# Redesigning a minibinder for a Pseudomonas LuxR family regulator

The target was a LuxR family transcriptional regulator from Pseudomonas.

Target sequence: MVIHCQLSISPIIWDEELFRDTPEIWAGNQANGLNYGWSQSVHDTKGVVSILSLARSCPPLTEDEFEDKAAGVLWLCNQLHTSMTTRYLPRHVEQAQPHRLSARESEVLKWTAEGKTAFDIGMILSLTTRTVNFHISSAIRKMGANNKTSAVVIATKSGLL

Starting binder: PPPRAYALLDIYEEDENGVLHHYRFLFFSKGIDDDEDYRFIPEEVRKLLRDMLREFDPEPDSQ

The two are predicted to dock like this:
């Protein structure tokens, strides 16, 4: 079976069988009151994927409830995708941000968020490792962060990435 | 005690360089209409989200 993330129009109801290969995730969900849930995804033409999950502690979902809510959840997923991406996910190459992050700082911080080393980022962007480290340090300072991980979180929540 | 029902929106963006970005937003039925941070979301969207979470919530009448 081929699963296409690009065509994820089928909702997934959470159950123990779904998490058979990751029982620690299922147990963690149960311990945190995430006992029963439902996930719906949408894809846009820019490759952004949104996953809306509804979760509750009890009772289990019924087929009637699922069928009754399915269209509404799909609609919500699309609407929230549009609203949240427009508000919080700027298209970085077109923005001028003279007092926050430079275009280079943003690029470098995005690769850092993916776990790339400064050497790897230098290879990707045709920059020296020293130049990449300079941009990382500058981004950390501009975000008021203590480290690059915190800088990524702050920049992401602020919509600068 | 933990929330009885909520919604999570996870957003994944892969940029032109193949970097994957992840964003997470949490919604509860209480406060979605009162939270200034969500005022940019259209009213009809917020109403349906609230109503669906209230129906999804197995809440008894007592807190």
């Amino acid at each position: 079976m081929v699963i296409h993330c690009q065509l994820s129009i089928s909702p997934i109801i959470w159950d123990e069988e779904l998490f058979r290969d990751t029982p620690e995730i299922w147990a963690g969900n149960q311990a945190n009151g995430l006992n029963y849930g439902w996930s719906q995804s949408v894809h846009d033409t820019k490759g952004v994927v949104s996953i809306l999950s509804l979760a509750r502690s009890c009772p289990p979902l019924t087929e009637d409830e699922f069928e009754d809510k399915a269209a509404g959840v799909l609609w919500l997923c699309n609407q929230l995708h549009t609203s949240m991406t427009t508000r919080y996910l700027p298209r970085h190459v077109e923005q001028a941000q003279p007092h926050r992050l430079s275009a280079r700082e943003s690029e470098v911080l995005k690769w850092t968020a993916e776990g790339k080393t400064a050497f790897d980022i230098g290879m990707i962007l045709s920059l020296t490792t020293r130049t990449v480290n300079f941009h990382i340090s500058s981004a950390i300072r501009k975000m008021g962060a203590n480290n690059k991980t915190s800088a990524v979180v702050i920049a992401t929540k602020s919509g600068l990435l | 005690p933990p929330p009885r029902a909520y919604a999570l929106l996870d957003i994944y963006e892969e940029d032109e360089n193949g970097v994957l970005h992840h964003y997470r937003f949490l919604f509860f039925s209480k406060g979605i209409d009162d939270d200034e941070d969500y005022r940019f979301i259209p009213e009809e969207v917020r109403k349906l989200l609230r109503d669906m979470l209230r129906e999804f919530d197995p809440e008894p009448d007592s807190q």

Every structure here was a computed model, and every binding outcome a prediction rather than a measurement.

## L48N, E55Q and F56A

With L48N, E55Q and F56A, predicted binding was about unchanged from the starting binder, which remained the running best. Asn48 lost the target's Leu76, and Gln55 gave up a salt bridge to its Lys69. Ala56 kept a backbone hydrogen bond to the target's Arg56 but lacked the ring that had nestled against Leu54 and Leu61. The contacts did not explain why these losses cost so little.

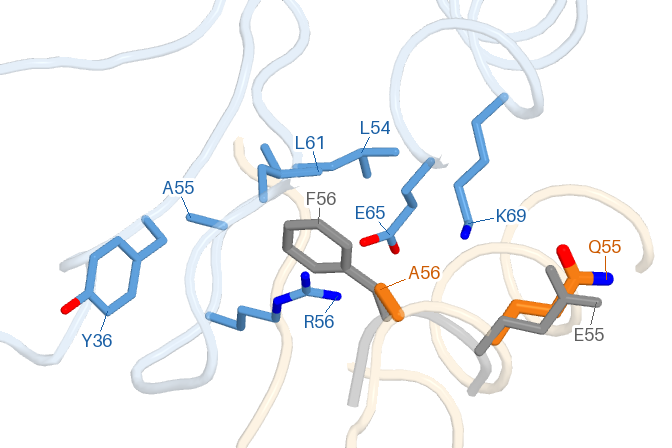
F56A and E55Q near the target's Leu54, Arg56, Leu61 and Lys69, with old side chains gray, new ones orange and target residues blue. Each close-up shows one of several predicted models, with close polar atoms joined by dashes; the discussion ignores those that don't recur across predictions.

## D10T, N17M and F56H

Once D10T, N17M and F56H were introduced, the modelled interaction persisted much as before. Thr10 preserved the strand pairing with the target's Ile51, a backbone bond needing no particular side chain, and position 17 stayed off the interface. The pose shifted, and the more polar His56 left the target's leucines for Pro59 while hydrogen-bonding to Arg56.

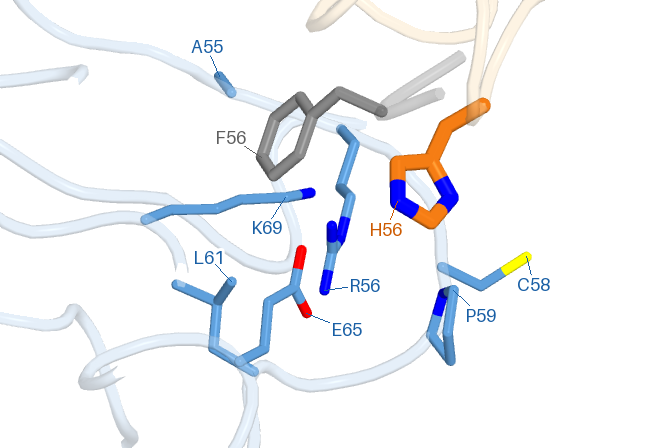
F56H beside the target's Arg56, Pro59 and Leu61.

## L9I, D10T and F56Y

Grafting L9I, D10T and F56Y onto the running best left its predicted grip about the same. Ile9 still met the target's hydrophobic Leu80 and Met84, and Thr10 again held the strand pairing. Tyr56 traded the target's Leu54 and Leu61 for Pro59 and a hydrogen bond to Glu65. Position 56 appeared accommodating.

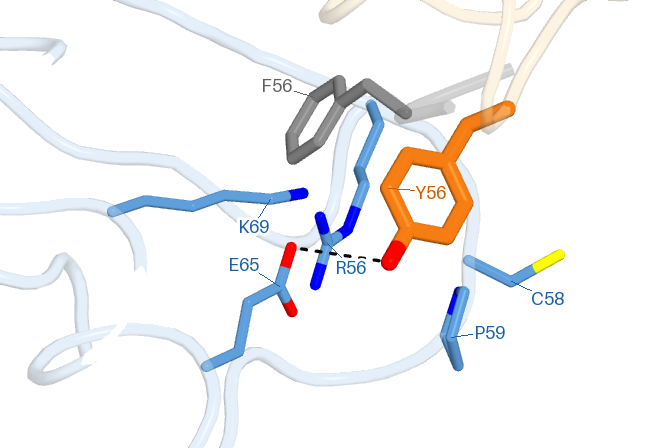
F56Y near the target's Arg56, Pro59 and Glu65, with the old binder laid onto the new pose.

## E13Y, G18T and H21N

In terms of predicted binding, E13Y, G18T and H21N were neither a gain nor a loss. Tyr13 surrendered a salt bridge to the target's Arg91 but spread its ring over Pro90 and Val93, possibly an even trade. Positions 18 and 21 made no lasting target contact before or after.

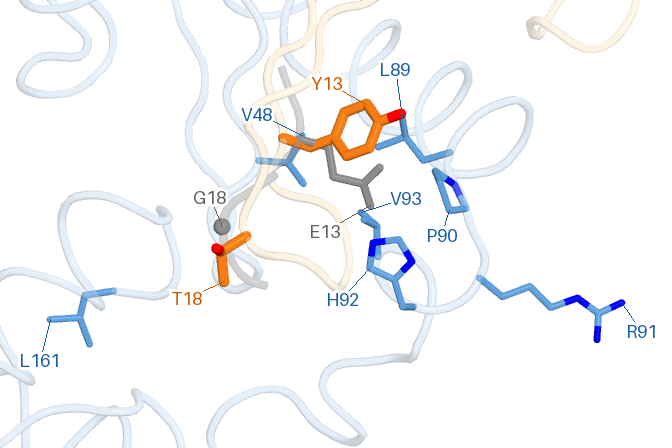
E13Y and G18T, with the target's Val48, Leu89, Pro90, Arg91 and Val93.

## R4G, L8I and L20I

For R4G, L8I and L20I, the computed verdict was little change. Gly4 and Ile8 retained their predecessors' backbone hydrogen bonds to the target's Ser57 and Ser53, respectively, which probably explained the tolerance. Position 20 remained clear of the target.

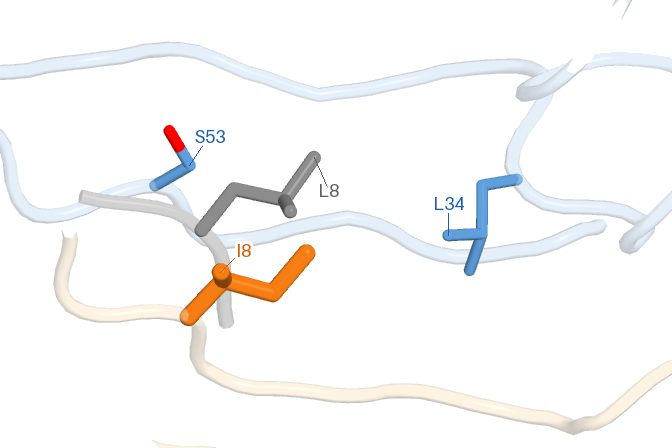
L8I beside the target's Leu34 and Ser53.

## V45D, M52Y and E55Y

Once V45D, M52Y and E55Y entered the binder's helix, the predicted interaction weakened. Val45 had rested against the target's Trp75, Gln79 and Leu80, whereas Asp45 only hydrogen-bonded to Ser83. Tyr52 kept most of methionine's contacts, and Tyr55 exchanged the salt bridge for hydrogen bonds to the target's Asp68 and Lys69. A charge facing a greasy patch was a plausible culprit, though it was not tested alone.

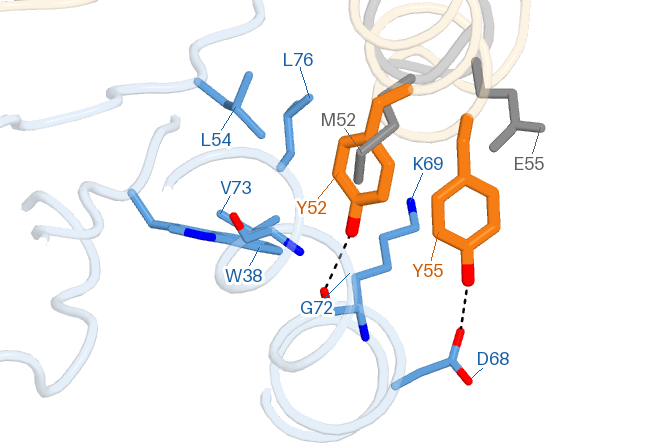
M52Y and E55Y near the target's Asp68, Lys69, Gly72, Val73 and Leu76.

## A7L, Y12K and E55K

Adding A7L, Y12K and E55K to the running best loosened its modelled grip. Leu7 gained contact with the target's Leu52 and Leu54, but Lys12 lost the ring's contact with Ile51, keeping only the backbone pairing with Val49. Lys55 put a positive charge near the target's Lys69. Since neutral Gln55 had been tolerated, repulsion may have mattered more than the missing salt bridge.

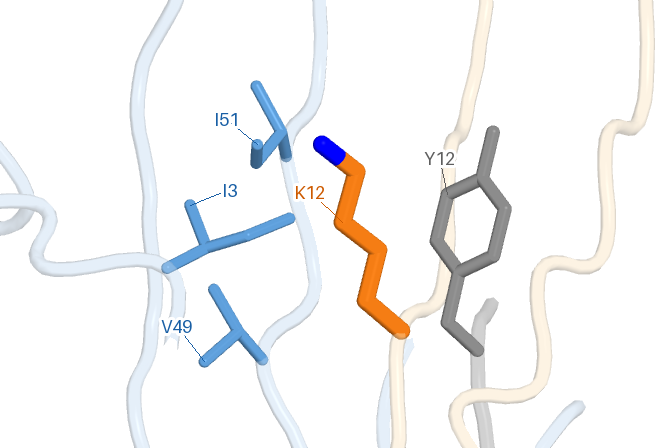
Y12K beside the target's Val49 and Ile51.

## R4P, Y6T and E16A

For predicted binding, R4P, Y6T and E16A were an improvement, and this design became the running best. Pro4, lacking an amide hydrogen, no longer bonded to the target's Ser57. Thr6 stayed paired with the target's Ala55 but released Leu34, which the binder's Leu8 now reached, while the binder's Pro3 settled against Gly33. Position 16 touched nothing on the target. A stiffer N-terminus and a strand-favoring threonine may have helped the binder seat itself.

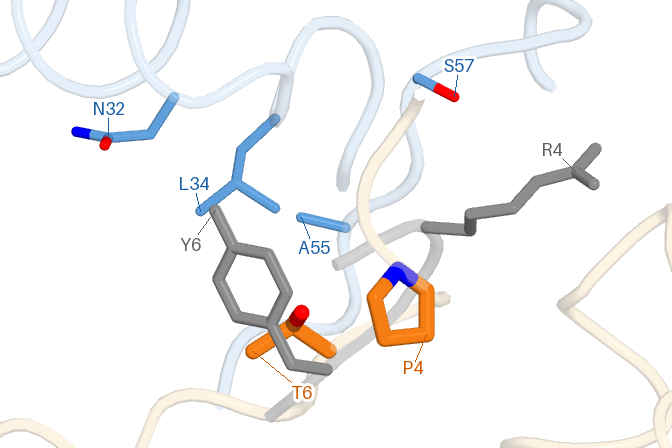
Y6T and R4P near the target's Leu34, Ala55 and Ser57.

## Y12L, F40I and E44R

With Y12L, F40I and E44R, expected binding stayed level with the new running best. Leu12 kept its backbone pairing but swapped the target's Val2 and Ile51 for Gln6, so the tyrosine ring looked dispensable. The smaller Ile40 held the target's Arg87 and Tyr88 while losing Ser83 and Met84. Arg44 left the target's Trp75 and hydrogen-bonded to Gln79.

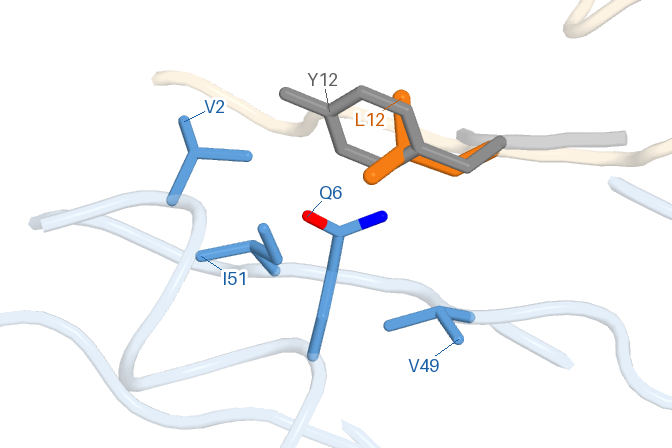
Y12L near the target's Val2, Gln6, Val49 and Ile51, with the old binder laid onto the new pose.

## E13D, V45T and L48V

After E13D, V45T and L48V, the computed interaction was essentially unaltered. Asp13 preserved the salt bridge to the target's Arg91, and Val48 still touched its Trp75 and Leu76. Thr45, uncharged and shaped like valine, lost the target's Trp75 but stayed against Gln79 and Leu80, as aspartate had not.

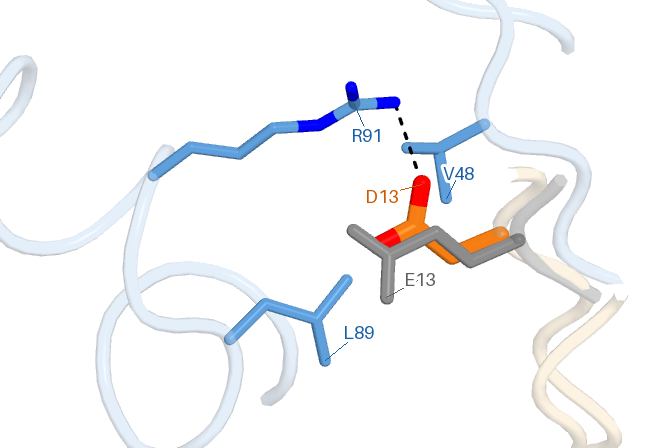
E13D beside the target's Val48, Leu89 and Arg91.

## E14P, L49A and F56W

Grafting on E14P, L49A and F56W loosened the predicted grip. Pro14 reached the target's Gly47 and Val48, but the neighboring binder residue, Glu13, lost its salt bridge. Ala49 still touched the target's Leu76, with less hydrophobic surface to offer. Trp56 kept phenylalanine's partners and added the target's Lys69. Extra contacts evidently guaranteed nothing, and trimming Leu49 may have destabilized the helix's seating.

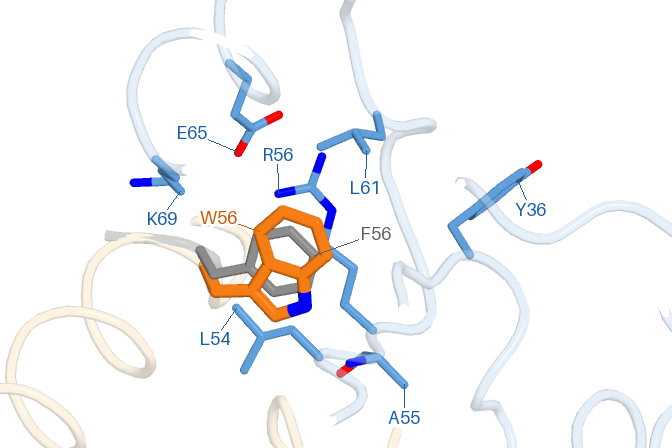
F56W among the target's Leu54, Ala55, Arg56, Leu61, Glu65 and Lys69.

## L8D, I41A and E55Q

In terms of predicted binding, L8D, I41A and E55Q were a large step backward. The binder adopted a different pose, with none of these positions in steady contact. Leu8 had paired with the target's Ser53 and covered Leu34, while Ile41 had leaned on its Leu80 and Met84. Aspartate suits strands poorly and alanine fills little space, so these were likelier causes than the previously tolerated Gln55.

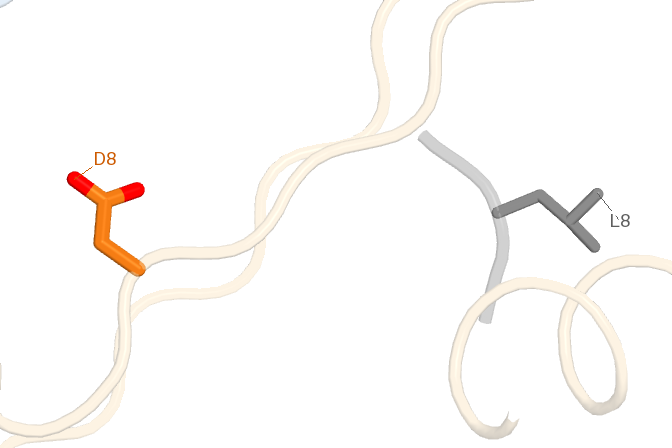
L8D, with the old binder laid onto the new pose and no target residue close enough to draw.

## L9F, D10S and E14V

L9F, D10S and E14V left the modelled binding roughly where it stood. Phe9 kept the target's Leu52, Leu80 and Met84 and extended to Ser50, Ile51 and His81, though the binder's Leu8 and Phe27 lost contacts. Ser10 maintained the strand pairing, and Val14 gave up only a glancing touch on the target's Arg91.

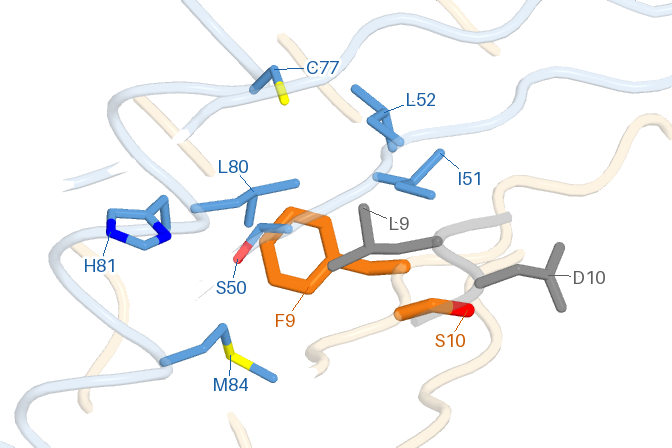
L9F and D10S near the target's Ile51, Leu52, Leu80, His81 and Met84.

## L8I, L49F and L53M

Once L8I, L49F and L53M were in place, the expected interaction weakened. Ile8 kept its backbone pairing but lost the target's Leu34, and position 53 still only grazed its Leu54. Phe49 touched the target's Leu76, yet the binder's Leu48 and Met52 lost that residue, and its Val45 lost Leu80. The bulky ring may have propped the helix away.

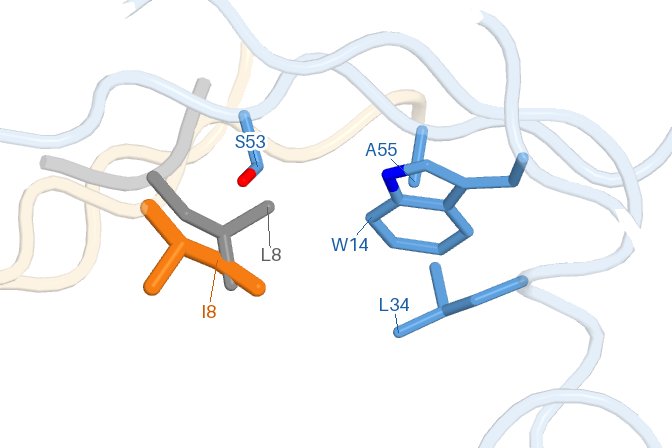
L8I near the target's Trp14, Leu34 and Ser53.

## A5T, L9K and V45G

Putting A5T, L9K and V45G into the running best sharply loosened its predicted grip. No reliable pose emerged, so the new contacts were unknown. Ala5 had been peripheral, but Leu9 and Val45 had both met the target's Leu80. Burying a lysine there would be costly, and glycine both removes a side chain and destabilizes helices.

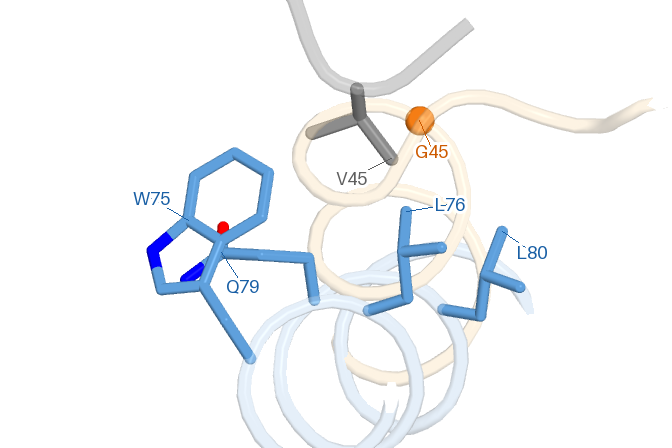
V45G near the target's Trp75, Leu76, Gln79 and Leu80, with the variant laid onto the earlier design's pose.

## F27N, L48F and L49G

For computed binding, F27N, L48F and L49G were a step backward. Polar Asn27 abandoned the target's Leu80 and Met84, and Gly49 scarcely reached its Leu76. Phe48 added the target's Gly72, apparently too little to make up for the hydrophobic surface removed.

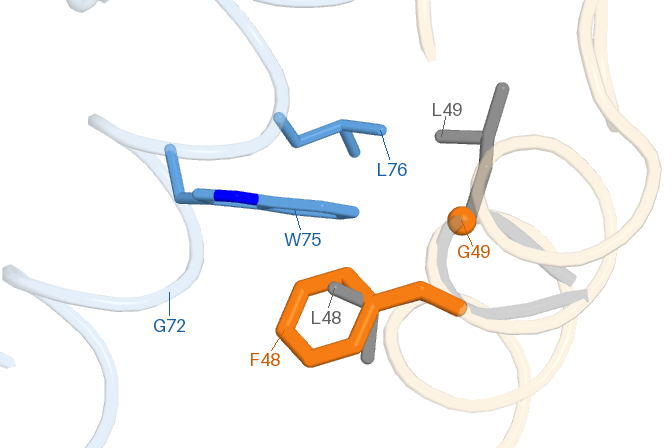
L48F and L49G near the target's Gly72, Trp75 and Leu76, with the old binder laid onto the new pose.

## L8I, E13G and R24P

With L8I, E13G and R24P, predicted binding improved, giving a new running best. Ile8 kept only its backbone pairing, and Gly13 shed its contacts with the target's Val48, Leu89 and Arg91. Pro24 met the target's Lys142, where arginine had made no lasting contact, and the binder's N-terminal prolines gained Asn32, Thr129 and Arg130. Removing a positive charge may have let this basic stretch of the target approach, though no replacement could be credited alone.

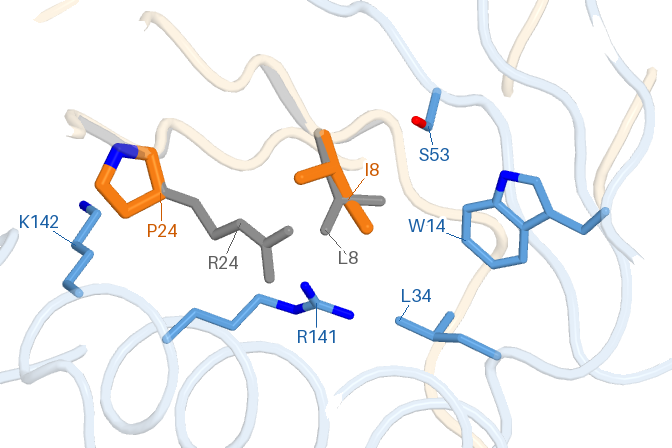
L8I and R24P near the target's Leu34, Ser53, Arg141 and Lys142, with the old binder laid onto the new pose.

## What the target wants from a binder

That design was the best overall, carrying R4P, Y6T, L8I, E13G, E16A and R24P. It was predicted to bind far better than the starting binder, with a confidently modelled interface.

Final binder: PPPPATAILDIYGEDANGVLHHYPFLFFSKGIDDDEDYRFIPEEVRKLLRDMLREFDPEPDSQ

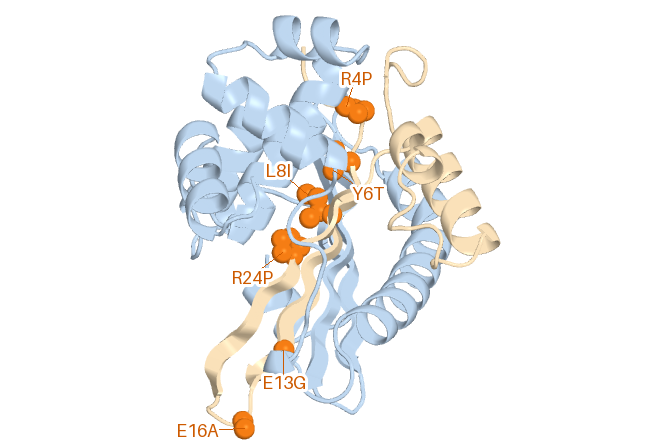
The final complex, with the target pale blue, the binder pale orange and side chains that differ from the start as orange spheres.

The predictions favored an intact strand, with binder positions 6, 8, 10 and 12 pairing through their backbones with the target's Ala55, Ser53, Ile51 and Val49. Thr6 and Ile8 suited it, and position 10 accepted aspartate, threonine or serine.

They also favored hydrophobic cover for the target's helix from Trp75 to Tyr88. That meant leucine, isoleucine or phenylalanine at binder position 9, nonpolar side chains at 25, 27, 40 and 41, a valine-like shape at 45, and Leu49 and Met52 against the target's Leu76. Every design that replaced Leu49 fared worse, albeit alongside other replacements. Positions 13, 48 and 56 were more forgiving.

The best model also engaged the target's helix from Thr129 to Lys142, using the binder's N-terminal prolines, Pro24, Leu26, Phe28 and a salt bridge from Asp57 to the target's Arg130. The predictions argued against designs with charges at binder positions 8, 9 or 45, lysines at 12 and 55 together, or hydrophobic anchors cut down to alanine or glycine at 41, 45 or 49.